User: My target is an NYN domain-containing protein from Trebonia, possibly just one domain of it, and my binder is a nanobody. Where do they meet?

Target sequence: MSVPSEVSKVRRLHKPSYRWRFPDRALHLVDIENLAGSARPSLAVVSEVQGRYMARLAFGADDQVVMAASHRGLLDAACGWPHARYRVRSGRDGADLELIDVLEHENVAARFRHVVIGSGDGIFGGAAAMLADRGVYVTVVSLRRSLSPGLARVASDVVYLDAPLATAA

Starting nanobody: QVQLQESGGGLVQAGGSLRLSCAASGFTSSNSLTGWYRQAPGKEREFVAWIDSDGITSYADSVKGRFTISRDNAKNTVYLQMNSLKPEDTAVYYCARLELTPPESTLYWGQGTQVTVSS

Predicted structure:
């Protein structure tokens, strides 16, 4: 990790124009079951969630998606949201733990200036804070009812999938 | 060339059994999830069952206790044993396979095989 936190404080402006401020790629860490609000979202629901996600985030061509799901939900998730890297783990918080494993073992803070956490689960609070301390802009994507207050507090920005689309940023 | 080929569909009376096969060829990775989906006329394609490379399985509630998914690694083939068939099981059954090979997971579909259960 080579970026000092004080020097690398790109202004974490509330609701800046995402598209022109972050020309660099983002890493998206998606817990599809959390975003869907369902333990096993159908293929159609997954596709709808992806559509809402893409509409609310300026998803770049070089962005990378890591998606995690339980064994029960993974194949439907991959069918509904193709072209991601998929991780699988069942059990309590399994998908979240797989995504945290990516953050801890893939040198993410050195490779990405923008990380998007597609989960409202508070288990991400520590990882989000650590990324922010290293100058990484952290966006959290969640349903309003799923968002942990602790995670919201440390995020640089929050995007709600169940909010109306903005007509002007 | 990567290919999934389903077989074993057909016409069967209610209460009967069929075994579907999904033979995979051209795949180089053993890290995969393979499953069955089905689509009845006028309905959306729905999940039936899947099995991963470790042999962990999952089933739709509507087929639990009647269907069994299994695999034969030597033949690179996944099977769906369908017992106690009901008319509502009538559908085209599709094999799907998700390769979990870096750098990107790839999803493949078979062409489908018709299962018709008469009352």

Model: The site is mostly helical, built around target H71, R72, L74, L75, D76, A78 and C79. Target R85 and Y86 contribute from a strand, and R40 from a loop. Numbering runs sequentially along each chain, with no antibody scheme. Every structure and binding outcome here is computed, and none is measured.

User: With the starting nanobody as the reference, what does L98W in CDR3 do?

Model: The modelled interaction gets weaker. Binder L98 nestles against target L74, L75, A78 and Y86, whereas the tryptophan candidate cannot be placed reliably. Its large ring may not fit this hydrophobic patch.

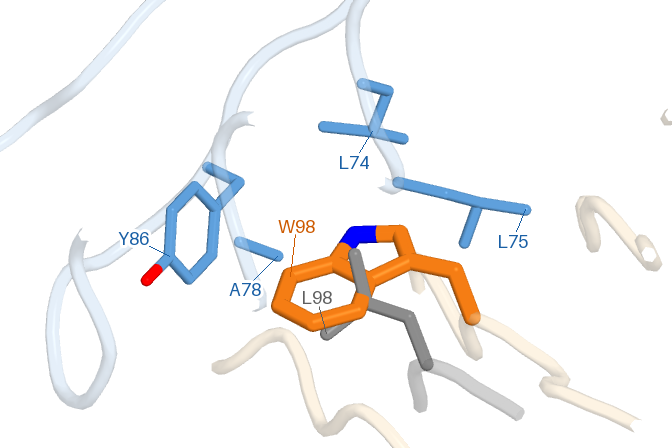
L98W beside target L74, L75, A78 and Y86, with the old side chain gray, the new one orange and target residues blue. Dashes in these pictures mark polar contacts in a single prediction; the text counts only contacts that most of the models share.

User: What about P103T, also in CDR3?

Model: It makes the modelled interaction much stronger and becomes the reference. Both residues only graze target R85, but contacts appear elsewhere. Binder W50 and S105 form hydrogen bonds to the backbones of target R72 and Y86, respectively, and binder L100 settles against Y86. Removing proline's backbone constraint may let the loop seat better.

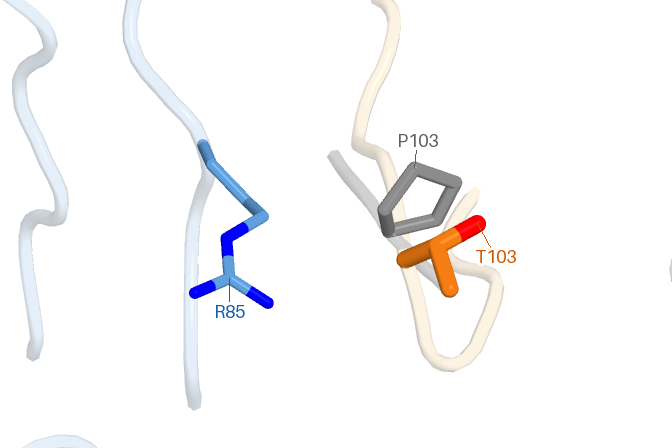
P103T near target R85, with the old binder laid onto the new pose.

User: How does S58D in CDR2 fare?

Model: The modelled interaction gets stronger, so the reference is now P103T+S58D. Serine's hydrogen bond to target R40 gives way to salt bridges with both R40 and R72. Placing a negative charge between these arginines apparently outweighs the loss of binder F47's contact with R40.

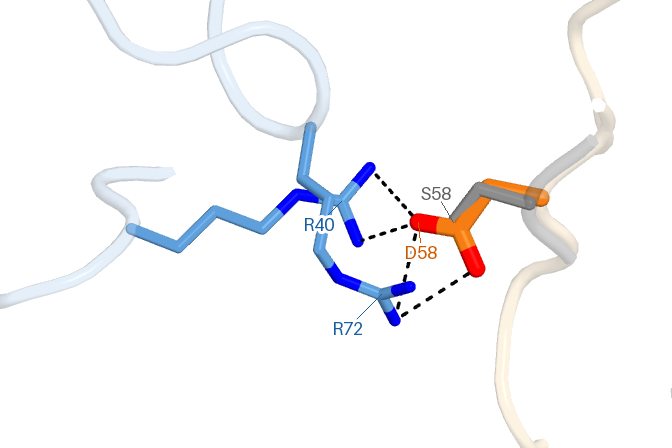
S58D with target R40 and R72.

User: And G35V in CDR1?

Model: This candidate has a much weaker modelled interaction. Glycine hardly reaches target L75, while valine presses against it, and the pose shifts. Binder F47 picks up target R72, but binder Y37 loses its contact with target L43 and its hydrogen bonds to the side chain and backbone of D76. Valine probably acts as a wedge.

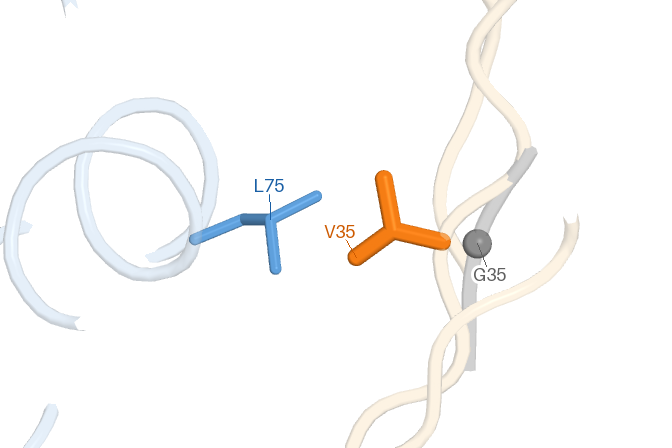
G35V near target L75, with the old binder laid onto the new pose.

User: What happens with G35R?

Model: The modelled interaction weakens sharply. Where glycine just brushes target L75, arginine leaves no dependable pose to inspect. A long, charged side chain is presumably hard to accommodate beside that leucine.

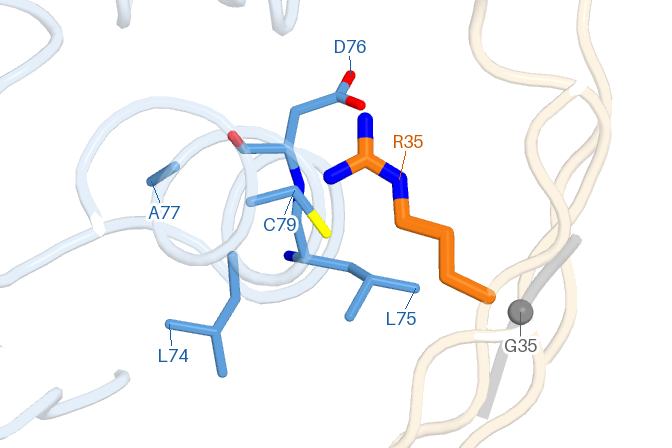
G35R laid onto the earlier design's pose, with target L74, L75, D76, A77 and C79.

User: How about L33Y in CDR1?

Model: The modelled interaction strengthens, and L33Y joins the reference. Tyrosine rests on target L74 just as leucine does, while binder L100 loses its contact with target Y86. These contacts do not explain the gain.

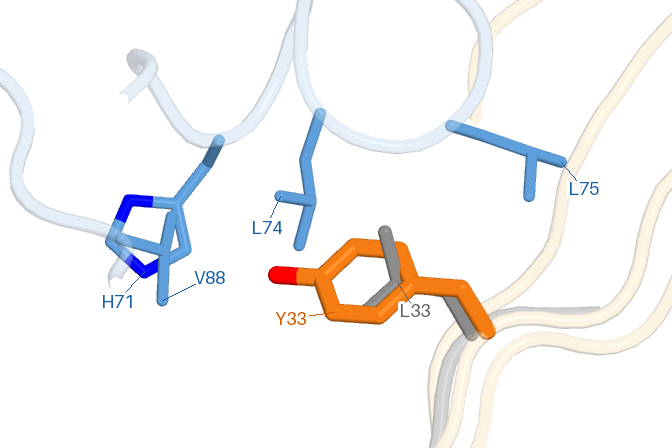
L33Y with target H71, L74, L75 and V88.

User: What does S105F do in CDR3?

Model: It leaves the modelled interaction far weaker. Serine lies against target R85 and Y86 and hydrogen-bonds to the Y86 backbone. Phenylalanine touches target L74 and Y86 but gives up that bond and the R85 contact. Hydrophobic bulk seems a poor exchange for a close polar fit along the strand.

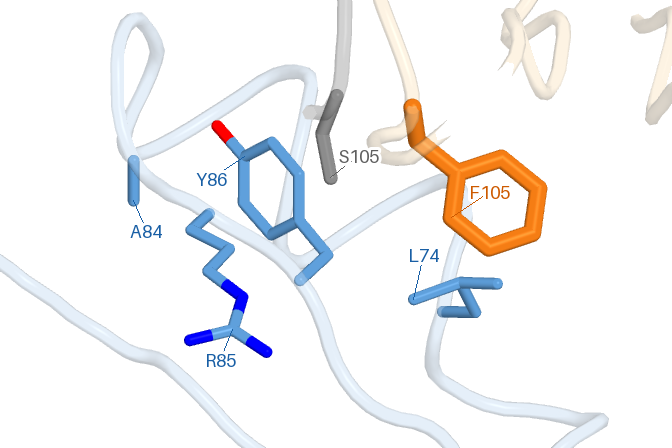
S105F with target L74, A84, R85 and Y86.

User: And the substitution G35A?

Model: The modelled interaction gets much weaker. Alanine makes fuller contact with target L75 than glycine does, and binder Y33 also reaches L75, so no lost contact accounts for the drop. Taken with valine and arginine, this suggests that even a methyl group crowds the spot.

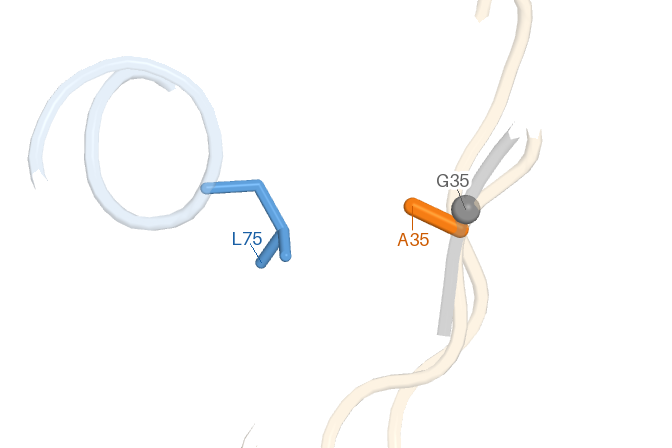
G35A beside target L75.

User: How does P102S in CDR3 compare?

Model: The modelled interaction is about the same, and the reference keeps proline. The backbone of binder P102 hydrogen-bonds to target R85, whereas serine only skims that residue. The bond appears to be dispensable.

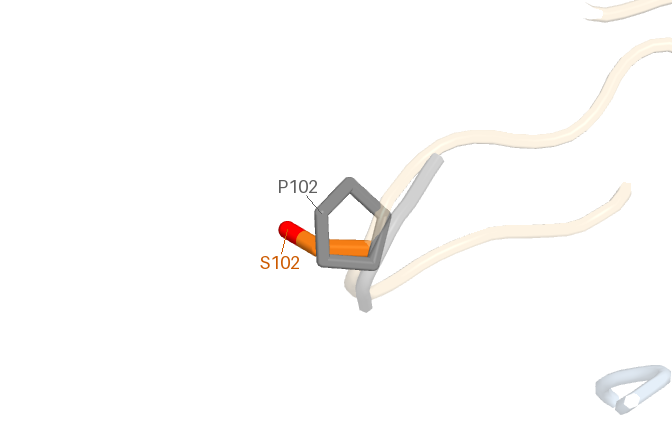
P102S, with no target residue close enough to draw.

User: What about T103D?

Model: There is little change in the modelled interaction, so threonine stays. Both residues make only glancing contact with target R85. Aspartate forms no salt bridge with it, which may be why the opposite charge adds nothing.

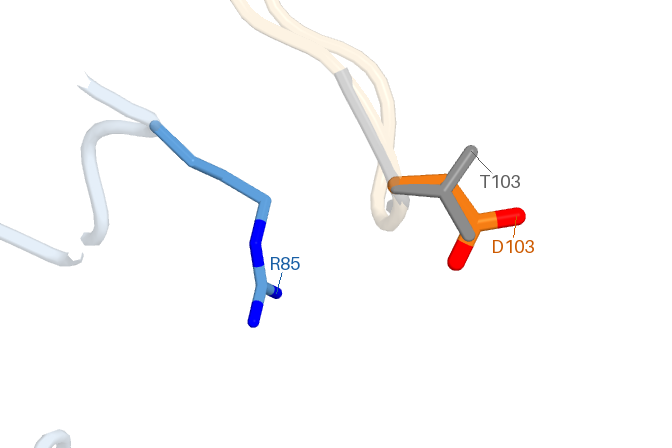
T103D near target R85.

User: What comes of T34F in CDR1?

Model: A much weaker modelled interaction results. Either residue scarcely meets target L75. Elsewhere, binder F47 gains contact with target R40, and binder W50 gains a hydrogen bond to the backbone of target R72. That leaves the loss unexplained, though the large ring might disturb the nanobody's own packing.

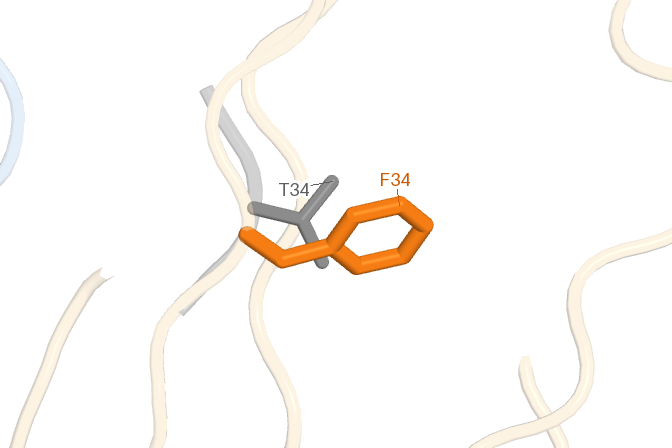
T34F, with no target residue near enough to show.

User: And T101G in CDR3?

Model: The modelled interaction holds roughly steady, and the reference stands. Neither threonine nor glycine keeps a consistent contact with the target, so this side chain probably contributes little.

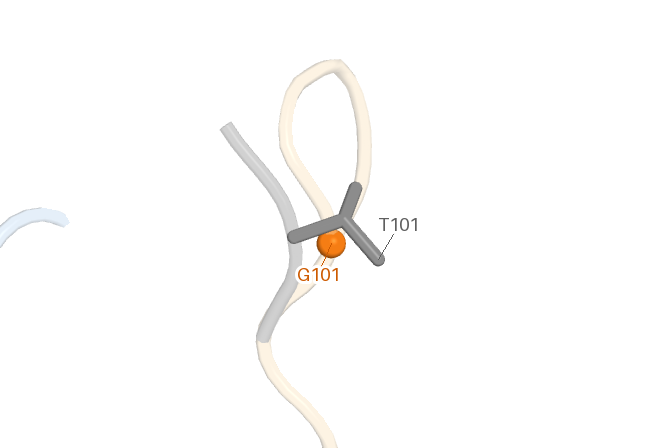
T101G, with no target residue within drawing range.

User: How does the P102E candidate do?

Model: Its modelled interaction is essentially unchanged, so it is not carried forward. Glutamate retains proline's backbone hydrogen bond to target R85 without adding a salt bridge. As with serine, the identity of the side chain seems to matter little.

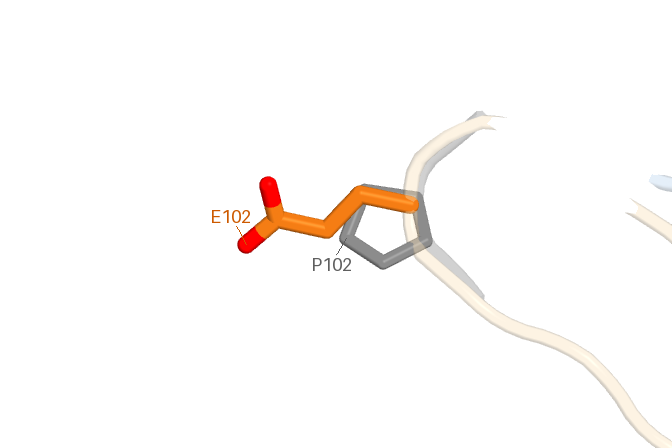
P102E, with no target residue close enough to appear.

User: What does Y33T do?

Model: It leaves the modelled interaction about level, and tyrosine stays in the reference. Contact moves from target L74 to its neighbor L75. An aromatic ring therefore seems unnecessary, perhaps because either leucine offers a useful surface.

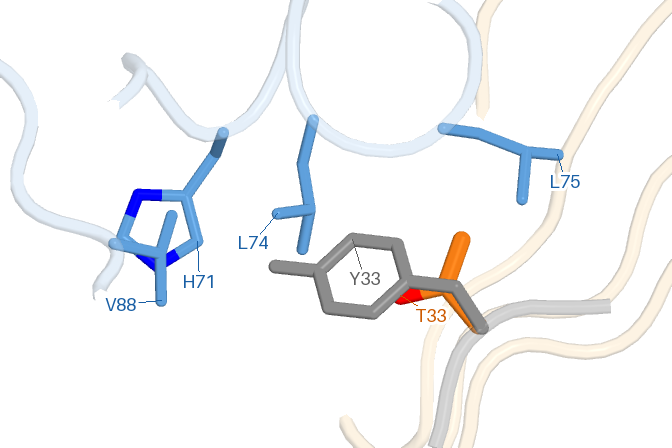
Y33T with target H71, L74, L75 and V88.

User: What about A96L, at the base of CDR3?

Model: The modelled interaction gets weaker. Alanine lightly touches target C79, while leucine leans on target L75. Binder Y33 adds contacts with target H71 and L75, and binder Y37 adds a hydrogen bond to the L75 backbone. These gains do not explain the decline, although crowding near L75 is plausible.

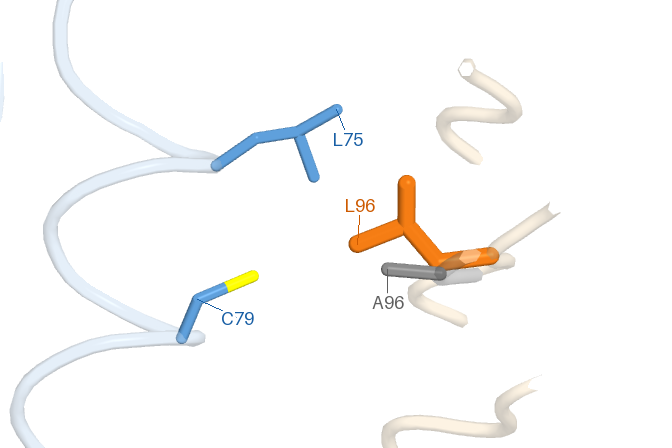
A96L with target L75 and C79.

User: How does S105L fare?

Model: The modelled interaction becomes far weaker. Leucine contacts target L74 and Y86 but lacks serine's R85 contact and its hydrogen bond to the Y86 backbone. Binder Y33 gains packing and a hydrogen bond with target H71, and binder L98 reaches target L75, apparently without compensating. Phenylalanine loses the same bond, which points to a need for serine's hydroxyl, its small size, or both.

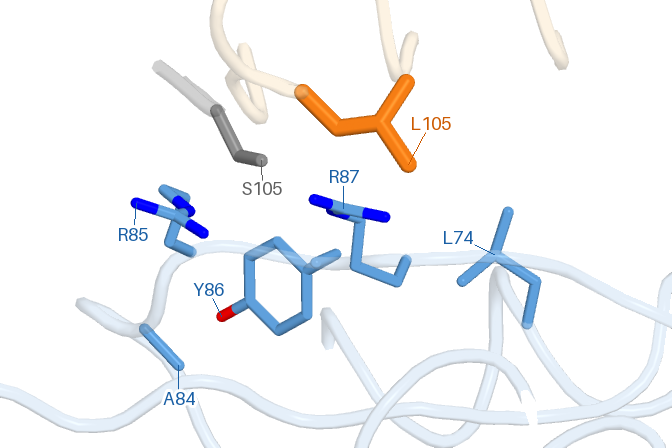
S105L with target L74, A84, R85, Y86 and R87.

User: And L98R?

Model: This substitution greatly weakens the modelled interaction. In the reference, leucine sits against target L74, A78 and Y86, while the arginine candidate has no trustworthy placement. Burying a charge in that hydrophobic patch is likely costly, and the tryptophan result suggests that shape matters too.

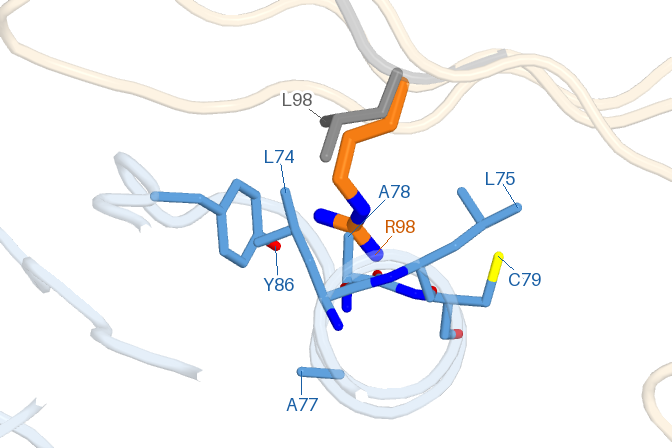
L98R laid onto the earlier design's pose, with target L74, L75, A77, A78, C79 and Y86.

User: Which candidate is best overall?

Model: It is L33Y+S58D+P103T, with a confidently predicted interface and a modelled interaction much stronger than that of the starting nanobody.

Its sequence: QVQLQESGGGLVQAGGSLRLSCAASGFTSSNSYTGWYRQAPGKEREFVAWIDSDGITDYADSVKGRFTISRDNAKNTVYLQMNSLKPEDTAVYYCARLELTPTESTLYWGQGTQVTVSS

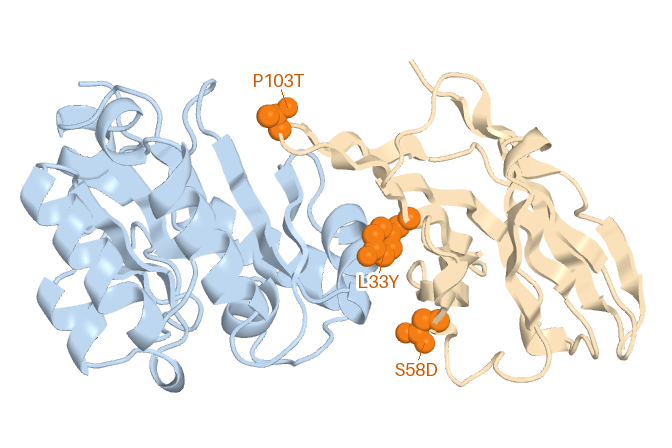
The whole final complex, with the target pale blue, the binder pale orange and the side chains of L33Y+S58D+P103T as orange spheres.

User: So what does this target want from a binder?

Model: The predictions favor a moderately sized hydrophobic residue, leucine, at binder 98 against target L74, A78 and Y86. They also favor aspartate at binder 58 between target R40 and R72, and serine at binder 105 bonding to the backbone of target Y86. Tyrosine or threonine suits binder 33, and threonine or aspartate is preferred over proline at 103. Binder 101 and 102 tolerate the substitutions tried.

Binder Y37 hydrogen-bonds to target D76 and lies against L43, L75 and C79. Binder W50 covers target R72 and L75, while binder L107 and W109 meet target C79. No candidate varies these aromatic and hydrophobic residues, so their value is inferred from contacts alone.

The predictions argue against replacing glycine at binder 35, adding bulk at 34, 96 or 105, and putting a large ring or positive charge at 98. Around target L75 especially, they favor leaving room over adding contacts.